Student: Which surface of the target, a bacterial DUF5615 domain-containing protein, does this 79-residue minibinder cover?

Target sequence: MKFLIDECLSPELTKLAHAKGHGESSHVVWLGRAGLKDWELKPIILDGDWTFVTKNSVDFRGPAERPGAKGQYADVTLHAGLVCLNGPPGMDLELQIELFEQALDELEVDADLVNRVLEITWEEDALHTRRYQLPAIES

Starting binder sequence: QEYPENSERTFTRKQLKEMKRAMEIMRRLKAQFIRKYGNDPNSKAYREFKKQFKRLHYIKTAEEYAALIEQIKKDFGLQ

Modelled complex:
Amino acid sequence: MKFLIDECLSPELTKLAHAKGHGESSHVVWLGRAGLKDWELKPIILDGDWTFVTKNSVDFRGPAERPGAKGQYADVTLHAGLVCLNGPPGMDLELQIELFEQALDELEVDADLVNRVLEITWEEDALHTRRYQLPAIES
Amino acid sequence: QEYPENSERTFTRKQLKEMKRAMEIMRRLKAQFIRKYGNDPNSKAYREFKKQFKRLHYIKTAEEYAALIEQIKKDFGLQ
Repeated sequence: MKFLIDECLSPELTKLAHAKGHGESSHVVWLGRAGLKDWELKPIILDGDWTFVTKNSVDFRGPAERPGAKGQYADVTLHAGLVCLNGPPGMDLELQIELFEQALDELEVDADLVNRVLEITWEEDALHTRRYQLPAIES
Repeated sequence: QEYPENSERTFTRKQLKEMKRAMEIMRRLKAQFIRKYGNDPNSKAYREFKKQFKRLHYIKTAEEYAALIEQIKKDFGLQ
């Protein structure tokens, strides 16, 4: 997979992706795209077919109870996947690595993330994983 | 058994450690599978292996991982 790691996450996650066989993965800073607003970053993510990795989940998928109702992906009909790493405010590098390693393990089992979101959440003493369609598929 | 389009799972730290150990073993089995059957994603053998590999999404305990690992070894003649 071709991951793009958001500016607020460590470039060490990019190195981890490379070590796990995702050698085309990059980081927003490595692309020279530091400081872009989310609306400026969105066309870069989509045009490059990037699987985007962020901790600012609400800015992209909107409120957790209604994914796609708001956020940058609200009007997106085709994307290569969104990975949300949800931890406490100010999560350190160790926790970022732990959450992203779990995401990589989940995707090794099932790599299908086209029009999907993978959420990895650390809360209290438990890790939660959630994978769902965005936009939602009507039956 | 169909895999749902949406999924949600919760892990304790102990369950995460058990999953990580199972993943290491499953990677070794996948390497053996590729040496024996090839790496053609359109082949019947690869599709069957991938289906068994995906069952990792639905299990969390050391006993469940061990049972899946043994079933894969048996089904594909792996070590």

Tutor: It covers an acidic helix, from about Glu98 to Val109, and a neighboring strand running through Leu127 to Gln133. The binder pairs a short strand with that target strand and sets two helices against the adjoining surface. Residues numbered 98 or higher are the target's; lower numbers are the binder's unless I say otherwise. All structures and outcomes here are computed, with each verdict coming from a predicted interface rather than an experiment.

Student: What does the swap R27F do?

Tutor: Arg27, in the binder's first helix, forms salt bridges with Asp105 and Glu108, though it also sits near the target's like-charged Lys20. Predicted binding is far weaker than for the starting design. The variant cannot be placed reliably on the target, so its contacts are unknown, but removing a positive charge beside two acids is a plausible cause.

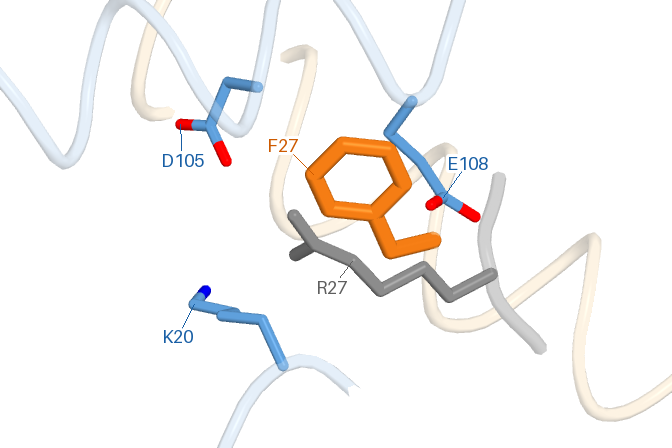
R27F beside target Lys20, Asp105 and Glu108, with the old side chain gray, the new one orange and target residues blue. Here and below, any dashes link polar atoms that lie close in one sampled model; the text follows the consensus of the predictions, so the two can differ.

Student: And L56F, in the second helix?

Tutor: Leu56 rests against the target's Val109. Expected affinity is about the same. Phenylalanine keeps that hydrophobic contact, and elsewhere Glu5 gains bonds to Arg116 and Gln133, without evident benefit. The start remains the running best.

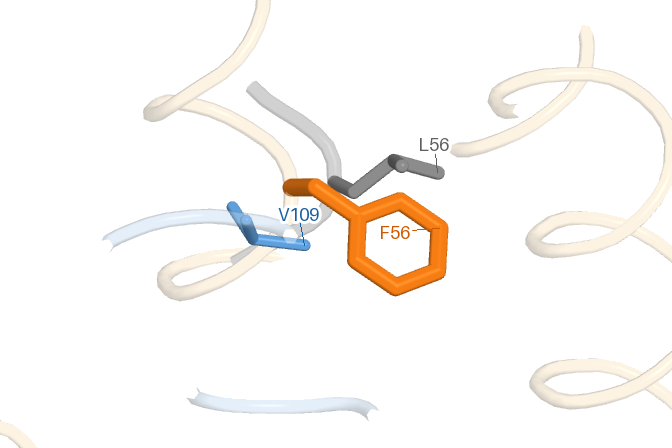
L56F next to target Val109.

Student: What about M19Q together with K30R?

Tutor: Both lie in the first helix. Met19 only grazes Gln102, Asp105 and Glu106, and Lys30 has no lasting target contact. Predicted binding is stronger, making this the running best. Gln19 hydrogen-bonds to Gln102, and Arg30 lies against Glu108 in a salt bridge, although Lys54 loses its bridge to Asp110. Both new residues seem suited to this polar helix, but neither can be credited separately.

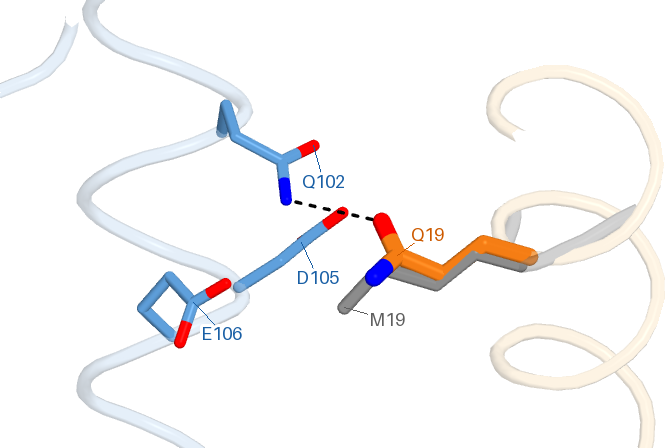
M19Q with target Gln102, Asp105 and Glu106.

Student: How does K17R fare on that background?

Tutor: Lys17, also in the first helix, makes no consistent contact with the target. Predicted binding is essentially unchanged, probably because arginine finds no partner there either. The swap is not kept.

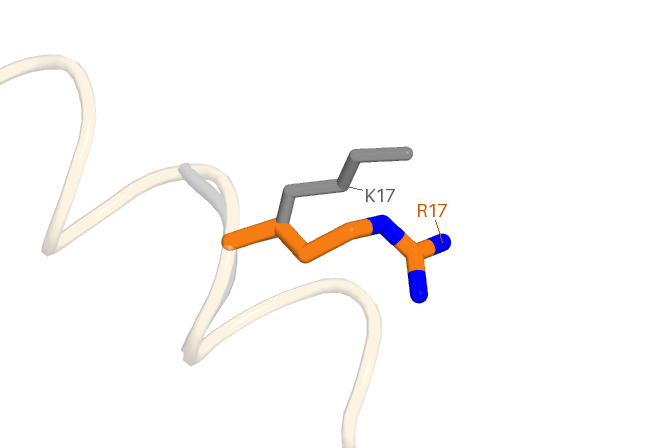
K17R, with no target residue near enough to draw.

Student: What happens with H57N?

Tutor: His57, in the second helix, hydrogen-bonds to Glu106 and presses against it, Val109 and Asp110. The swap is expected to enhance affinity greatly, and it joins M19Q and K30R in the running best. Asn57 bonds to the backbone of Glu106 and still touches Glu106 and Val109, but no longer Asp110; Met23 also loses contact with Glu108. A small, neutral amide may fit this acidic spot better than a ring.

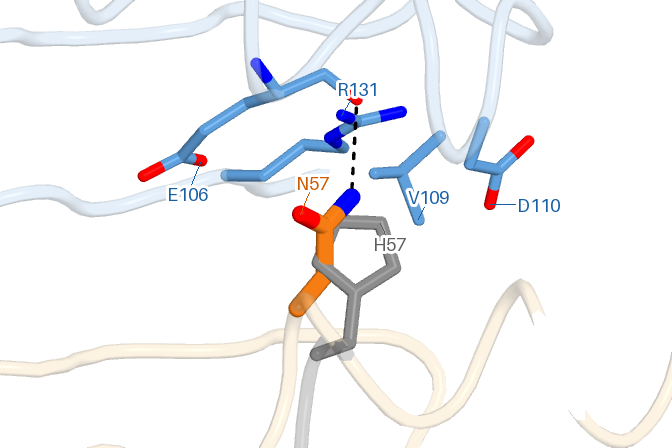
H57N among target Glu106, Val109, Asp110 and Arg131.

Student: And S7Y, in the binder's strand?

Tutor: Ser7 pairs with Arg131, backbone to backbone. Modelled affinity stays level with the running best. Tyrosine keeps that bond and adds packing against Arg131, which suggests the main chain matters more here than the side chain.

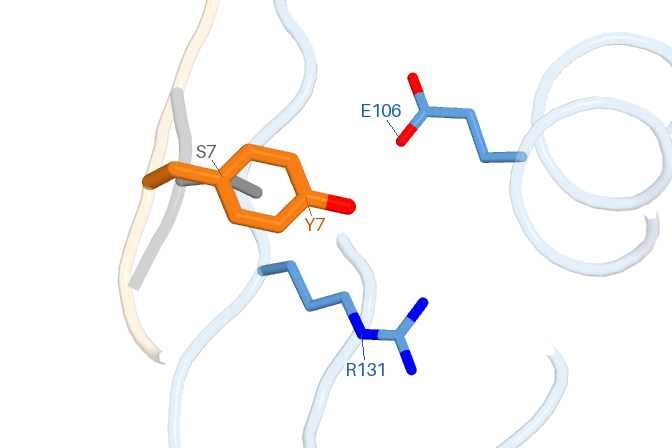
S7Y near target Glu106 and Arg131.

Student: What does R9I do?

Tutor: Arg9, in the same strand, forms a salt bridge with Glu106, and its backbone bonds to His128 and Thr129. Predicted binding hardly moves. Ile9 retains only the Thr129 pairing, while Lys50 gains a hydrogen bond to the Val109 backbone. The salt bridge appears dispensable, at least with isoleucine here. The running best keeps Arg9.

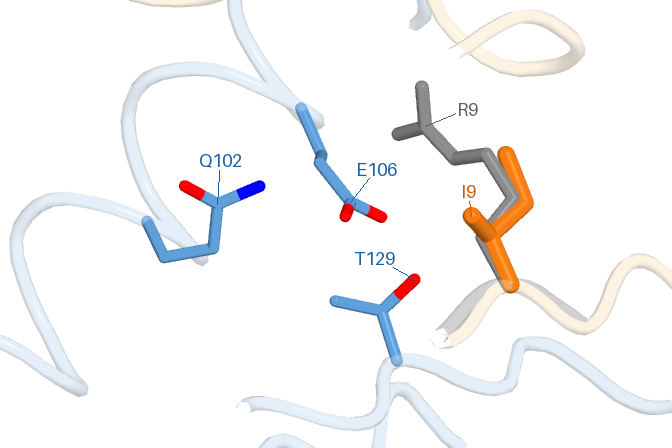
R9I with target Gln102, Glu106 and Thr129.

Student: How about F11L?

Tutor: Phe11, further along the strand, pairs its backbone with Leu127 and leans on Thr129. There is no appreciable change in expected affinity. Leucine loses the Thr129 contact but preserves the pairing, so the ring seems optional. The swap is not carried forward.

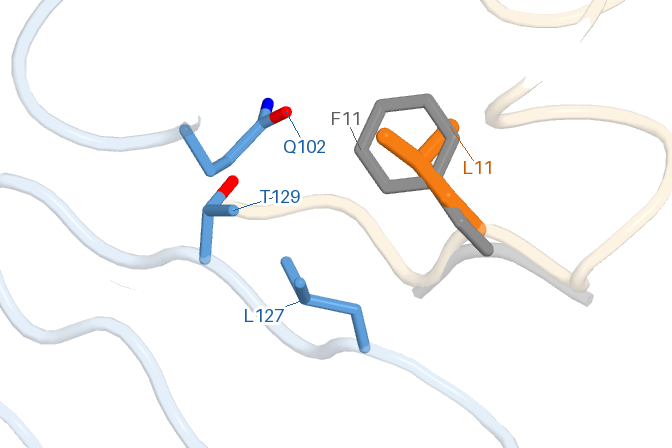
F11L beside target Gln102, Leu127 and Thr129.

Student: And R9N?

Tutor: This again replaces the arginine that bridges to Glu106 and bonds with His128 and Thr129. Predicted binding is weaker. Asn9 keeps just the Thr129 pairing, as isoleucine did, so its contacts don't explain the difference. Perhaps asparagine, which favors strands less than isoleucine or arginine does, supports the binder's strand poorly.

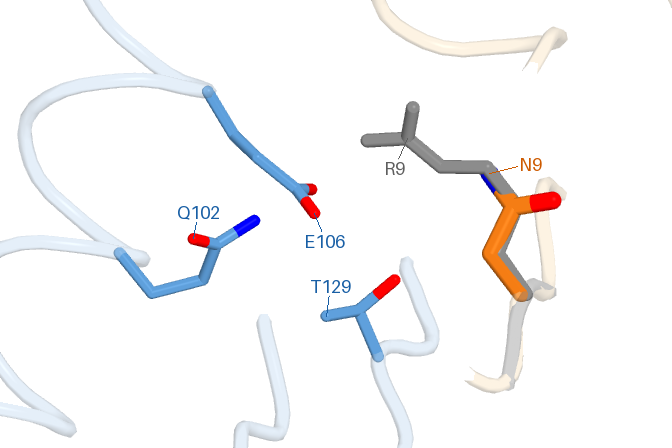
R9N with target Gln102, Glu106 and Thr129.

Student: What comes of combining E5D and R13Q?

Tutor: In the running best, the loop residue Glu5 forms a salt bridge with Arg116 and a hydrogen bond with Gln133. Arg13, early in the first helix, lies against Trp122 and bridges to Asp125. The pair is expected to reduce affinity sharply. The binder sits differently, and neither new residue holds a steady contact. Either loss could be responsible, judging from this variant alone.

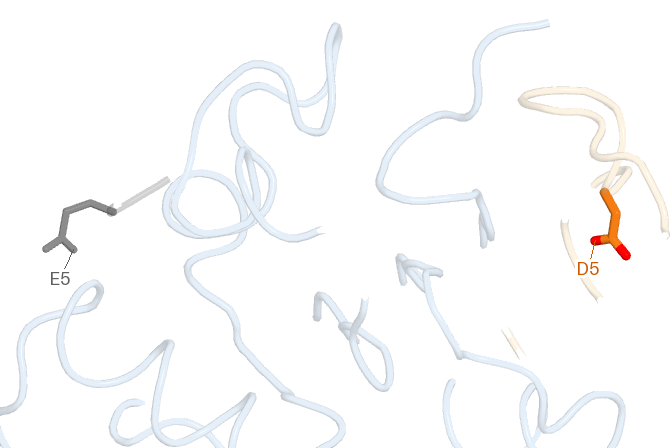
E5D, with the old binder laid onto the new pose and no target residue close enough to draw.

Student: What about R13Q alone?

Tutor: Here only the arginine that meets Trp122 and Asp125 is replaced. Predicted binding is again far weaker. Gln13 engages nothing consistently, the binder shifts, and other contacts go: Ser7 with Arg131, Phe11 with Thr129, and Arg27's bridge to Asp105. Arginine can both lie against an aromatic ring and pair with an acid, so it probably anchors the whole arrangement.

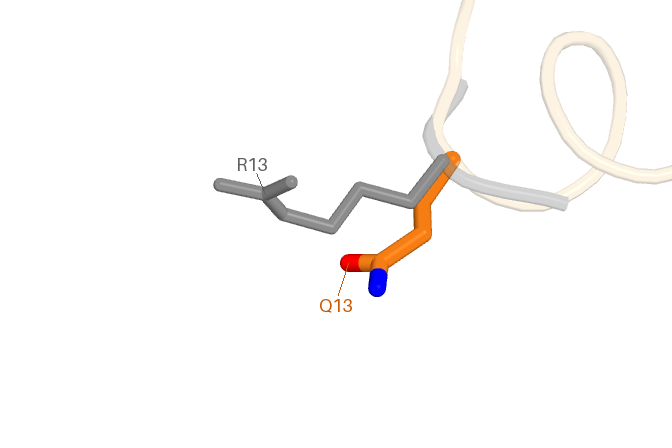
R13Q, with the old binder laid onto the new pose and no target residue within drawing range.

Student: How do F11Y and N57D do together?

Tutor: Phe11 pairs with Leu127 and touches Thr129, while Asn57 bonds to the Glu106 backbone and touches Val109. This variant is expected to reduce affinity. Tyr11 keeps both contacts, though Thr10 loses its hydrogen bond to His128. Asp57 gains a salt bridge with Arg131 but loses the backbone bond and puts negative charge near Glu106 and Asp110. Repulsion is a likely cause, although the swaps are not separated.

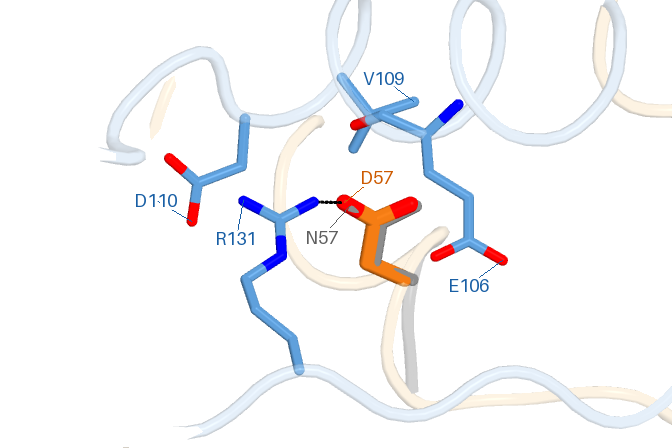
N57D among target Glu106, Val109, Asp110 and Arg131.

Student: And N57D with K54R?

Tutor: In the running best, Lys54 of the second helix packs against Asp110 in a salt bridge, and Asn57 holds the Glu106 backbone. Predicted binding comes out weaker. Arg54 preserves the bridge, while Asp57 again sits near two acids. Two weaker variants sharing N57D point toward the aspartate without isolating it.

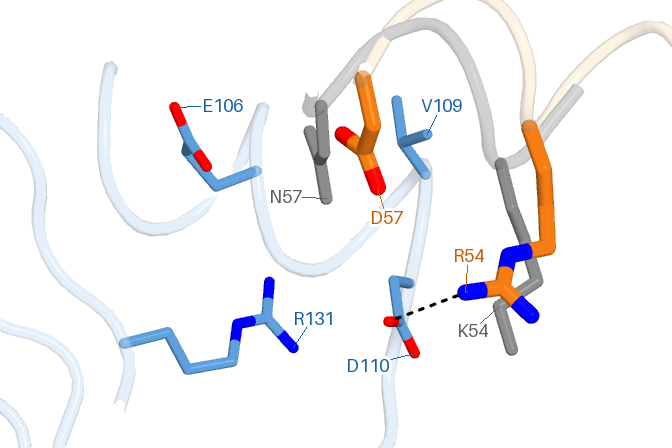
N57D and K54R with target Glu106, Val109, Asp110 and Arg131.

Student: What about S7T plus L16F?

Tutor: Ser7 pairs with Arg131, and Leu16, in the first helix, nestles against Trp122 and Leu127. Computed affinity is much the same. Thr7 maintains the pairing; Phe16 keeps Leu127 and trades Trp122 for Glu98 and Gln102, while Phe11 loses Thr129. There seems to be room for a larger hydrophobic residue, but neither swap is kept.

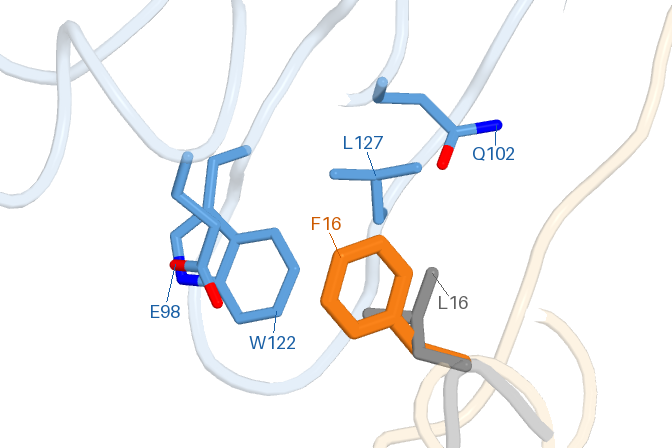
L16F among target Glu98, Gln102, Trp122 and Leu127.

Student: What happens with R13Q and K20L?

Tutor: Arg13 meets Trp122 and Asp125, and the binder's Lys20, in the first helix, bridges to Asp105. Predicted binding is much weaker, and no trustworthy placement emerges from which to read contacts. R13Q alone causes a large drop, so the effect of K20L remains unknown.

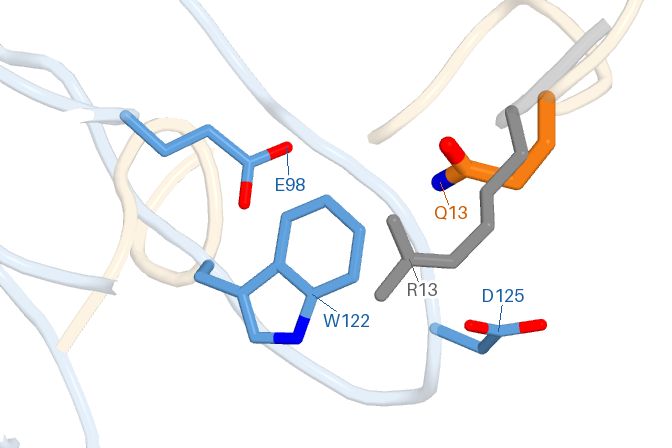
R13Q, with the variant laid onto the earlier design's pose beside target Glu98, Trp122 and Asp125.

Student: And R9N with Q19Y?

Tutor: Arg9 engages Glu106, His128 and Thr129, whereas Gln19 only brushes Gln102 in the running best. Together the swaps are expected to reduce affinity. Asn9 keeps only the Thr129 pairing, and Tyr19 rests on Gln102. Elsewhere Glu5 and Met23 gain contacts, but Arg13 loses its bridge to Asp125. R9N is unfavorable by itself and could account for the result.

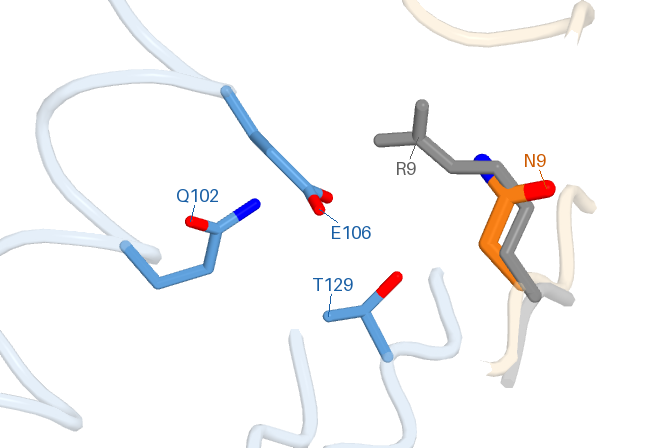
R9N near target Gln102, Glu106 and Thr129.

Student: What if Q19Y comes with R27M?

Tutor: Gln19 lightly touches Gln102, and Arg27 bridges to Asp105 and Glu108. Weaker binding is predicted. Tyr19 packs against Gln102 and Asp105, and Met27 and Met23 against Glu108, but both of Arg27's salt bridges are gone. Taken with R27F, this suggests that nonpolar contact cannot replace the charge, though Tyr19 may contribute.

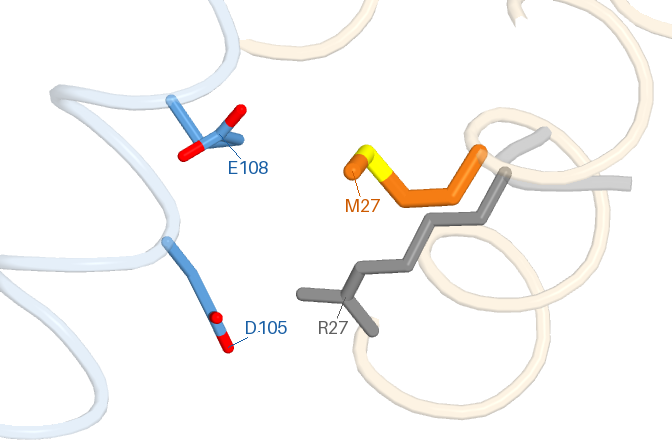
R27M beside target Asp105 and Glu108.

Student: How does K50R fare?

Tutor: Lys50, in the second helix, has no stable partner on the target. Expected affinity holds steady. Arg50 reaches the Val109 backbone with a hydrogen bond that apparently adds little, and the running best stands.

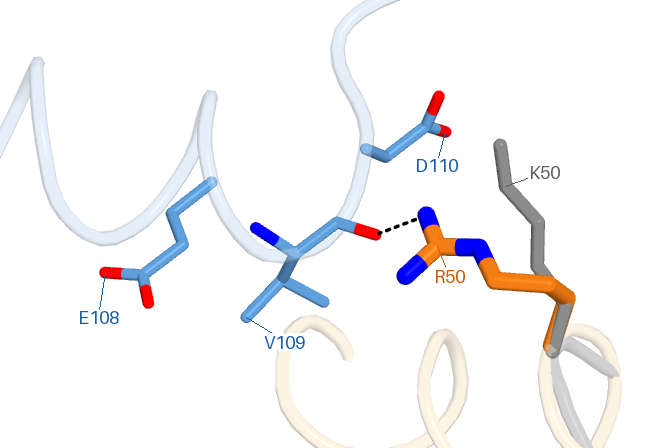
K50R near target Glu108, Val109 and Asp110.

Student: And E5D with F11L?

Tutor: Glu5 bonds to Arg116 and Gln133, and Phe11 contacts Leu127 and Thr129. Predicted binding is about equal to the running best. The shorter Asp5 just skims Arg116 and Arg131, Leu11 keeps only the backbone pairing, and Met23 regains Glu108. Glu5's bonds thus look expendable, which fits R13Q driving the earlier loss when paired with E5D.

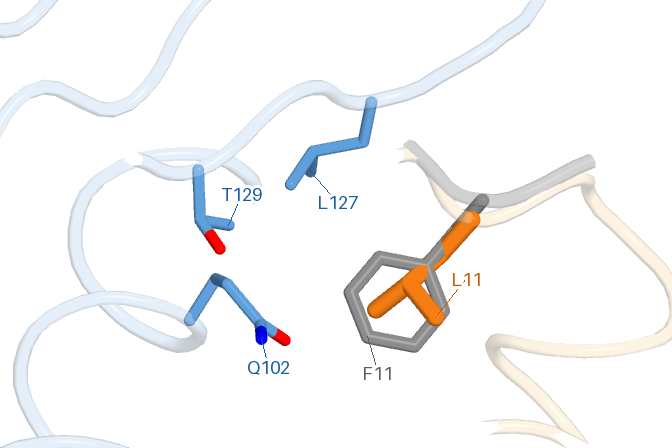
F11L with target Gln102, Leu127 and Thr129.

Student: Which design is best overall?

Tutor: The one carrying M19Q, K30R and H57N, whose predicted binding is far stronger than the start's, with a confidently modelled interface.

Its sequence: QEYPENSERTFTRKQLKEQKRAMEIMRRLRAQFIRKYGNDPNSKAYREFKKQFKRLNYIKTAEEYAALIEQIKKDFGLQ

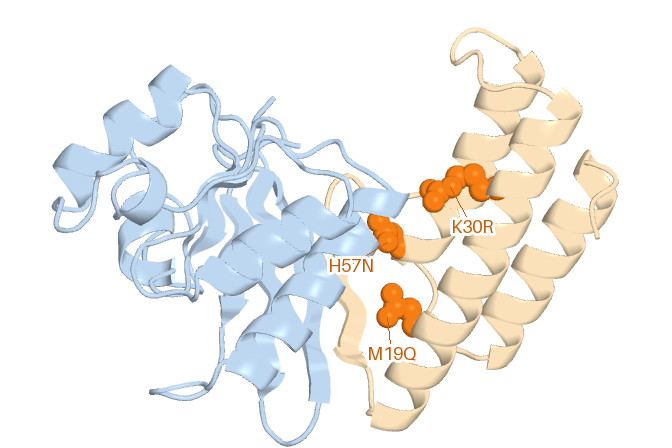
The final complex, with the target pale blue, the binder pale orange and side chains that differ from the start as orange spheres.

Student: So what does this target want from a binder?

Tutor: The predictions favor positive side chains facing its acids. The clearest cases are Arg13, against the target's Trp122 and Asp125, and Arg27, against Asp105 and Glu108. The binder's Lys20, Arg30 and Lys54 add further salt bridges, though Arg30's benefit is seen only together with Gln19. At position 57 they favor a small, neutral asparagine that bonds to the Glu106 backbone.

They also favor a binder strand that pairs through positions 7, 9 and 11 with the target's Arg131, Thr129 and Leu127, where several strand-friendly side chains serve equally. Hydrophobic residues complete the modelled interface: Leu16 on Trp122 and Leu127, and Met23, Phe53 and Leu56 around Val109.

They disfavor removing the charge at 13 or 27, placing asparagine at 9 and, probably, putting an acid at 57. Extra bulk at 7 or 56, or arginine for lysine at 17 or 50, brings no expected gain in affinity.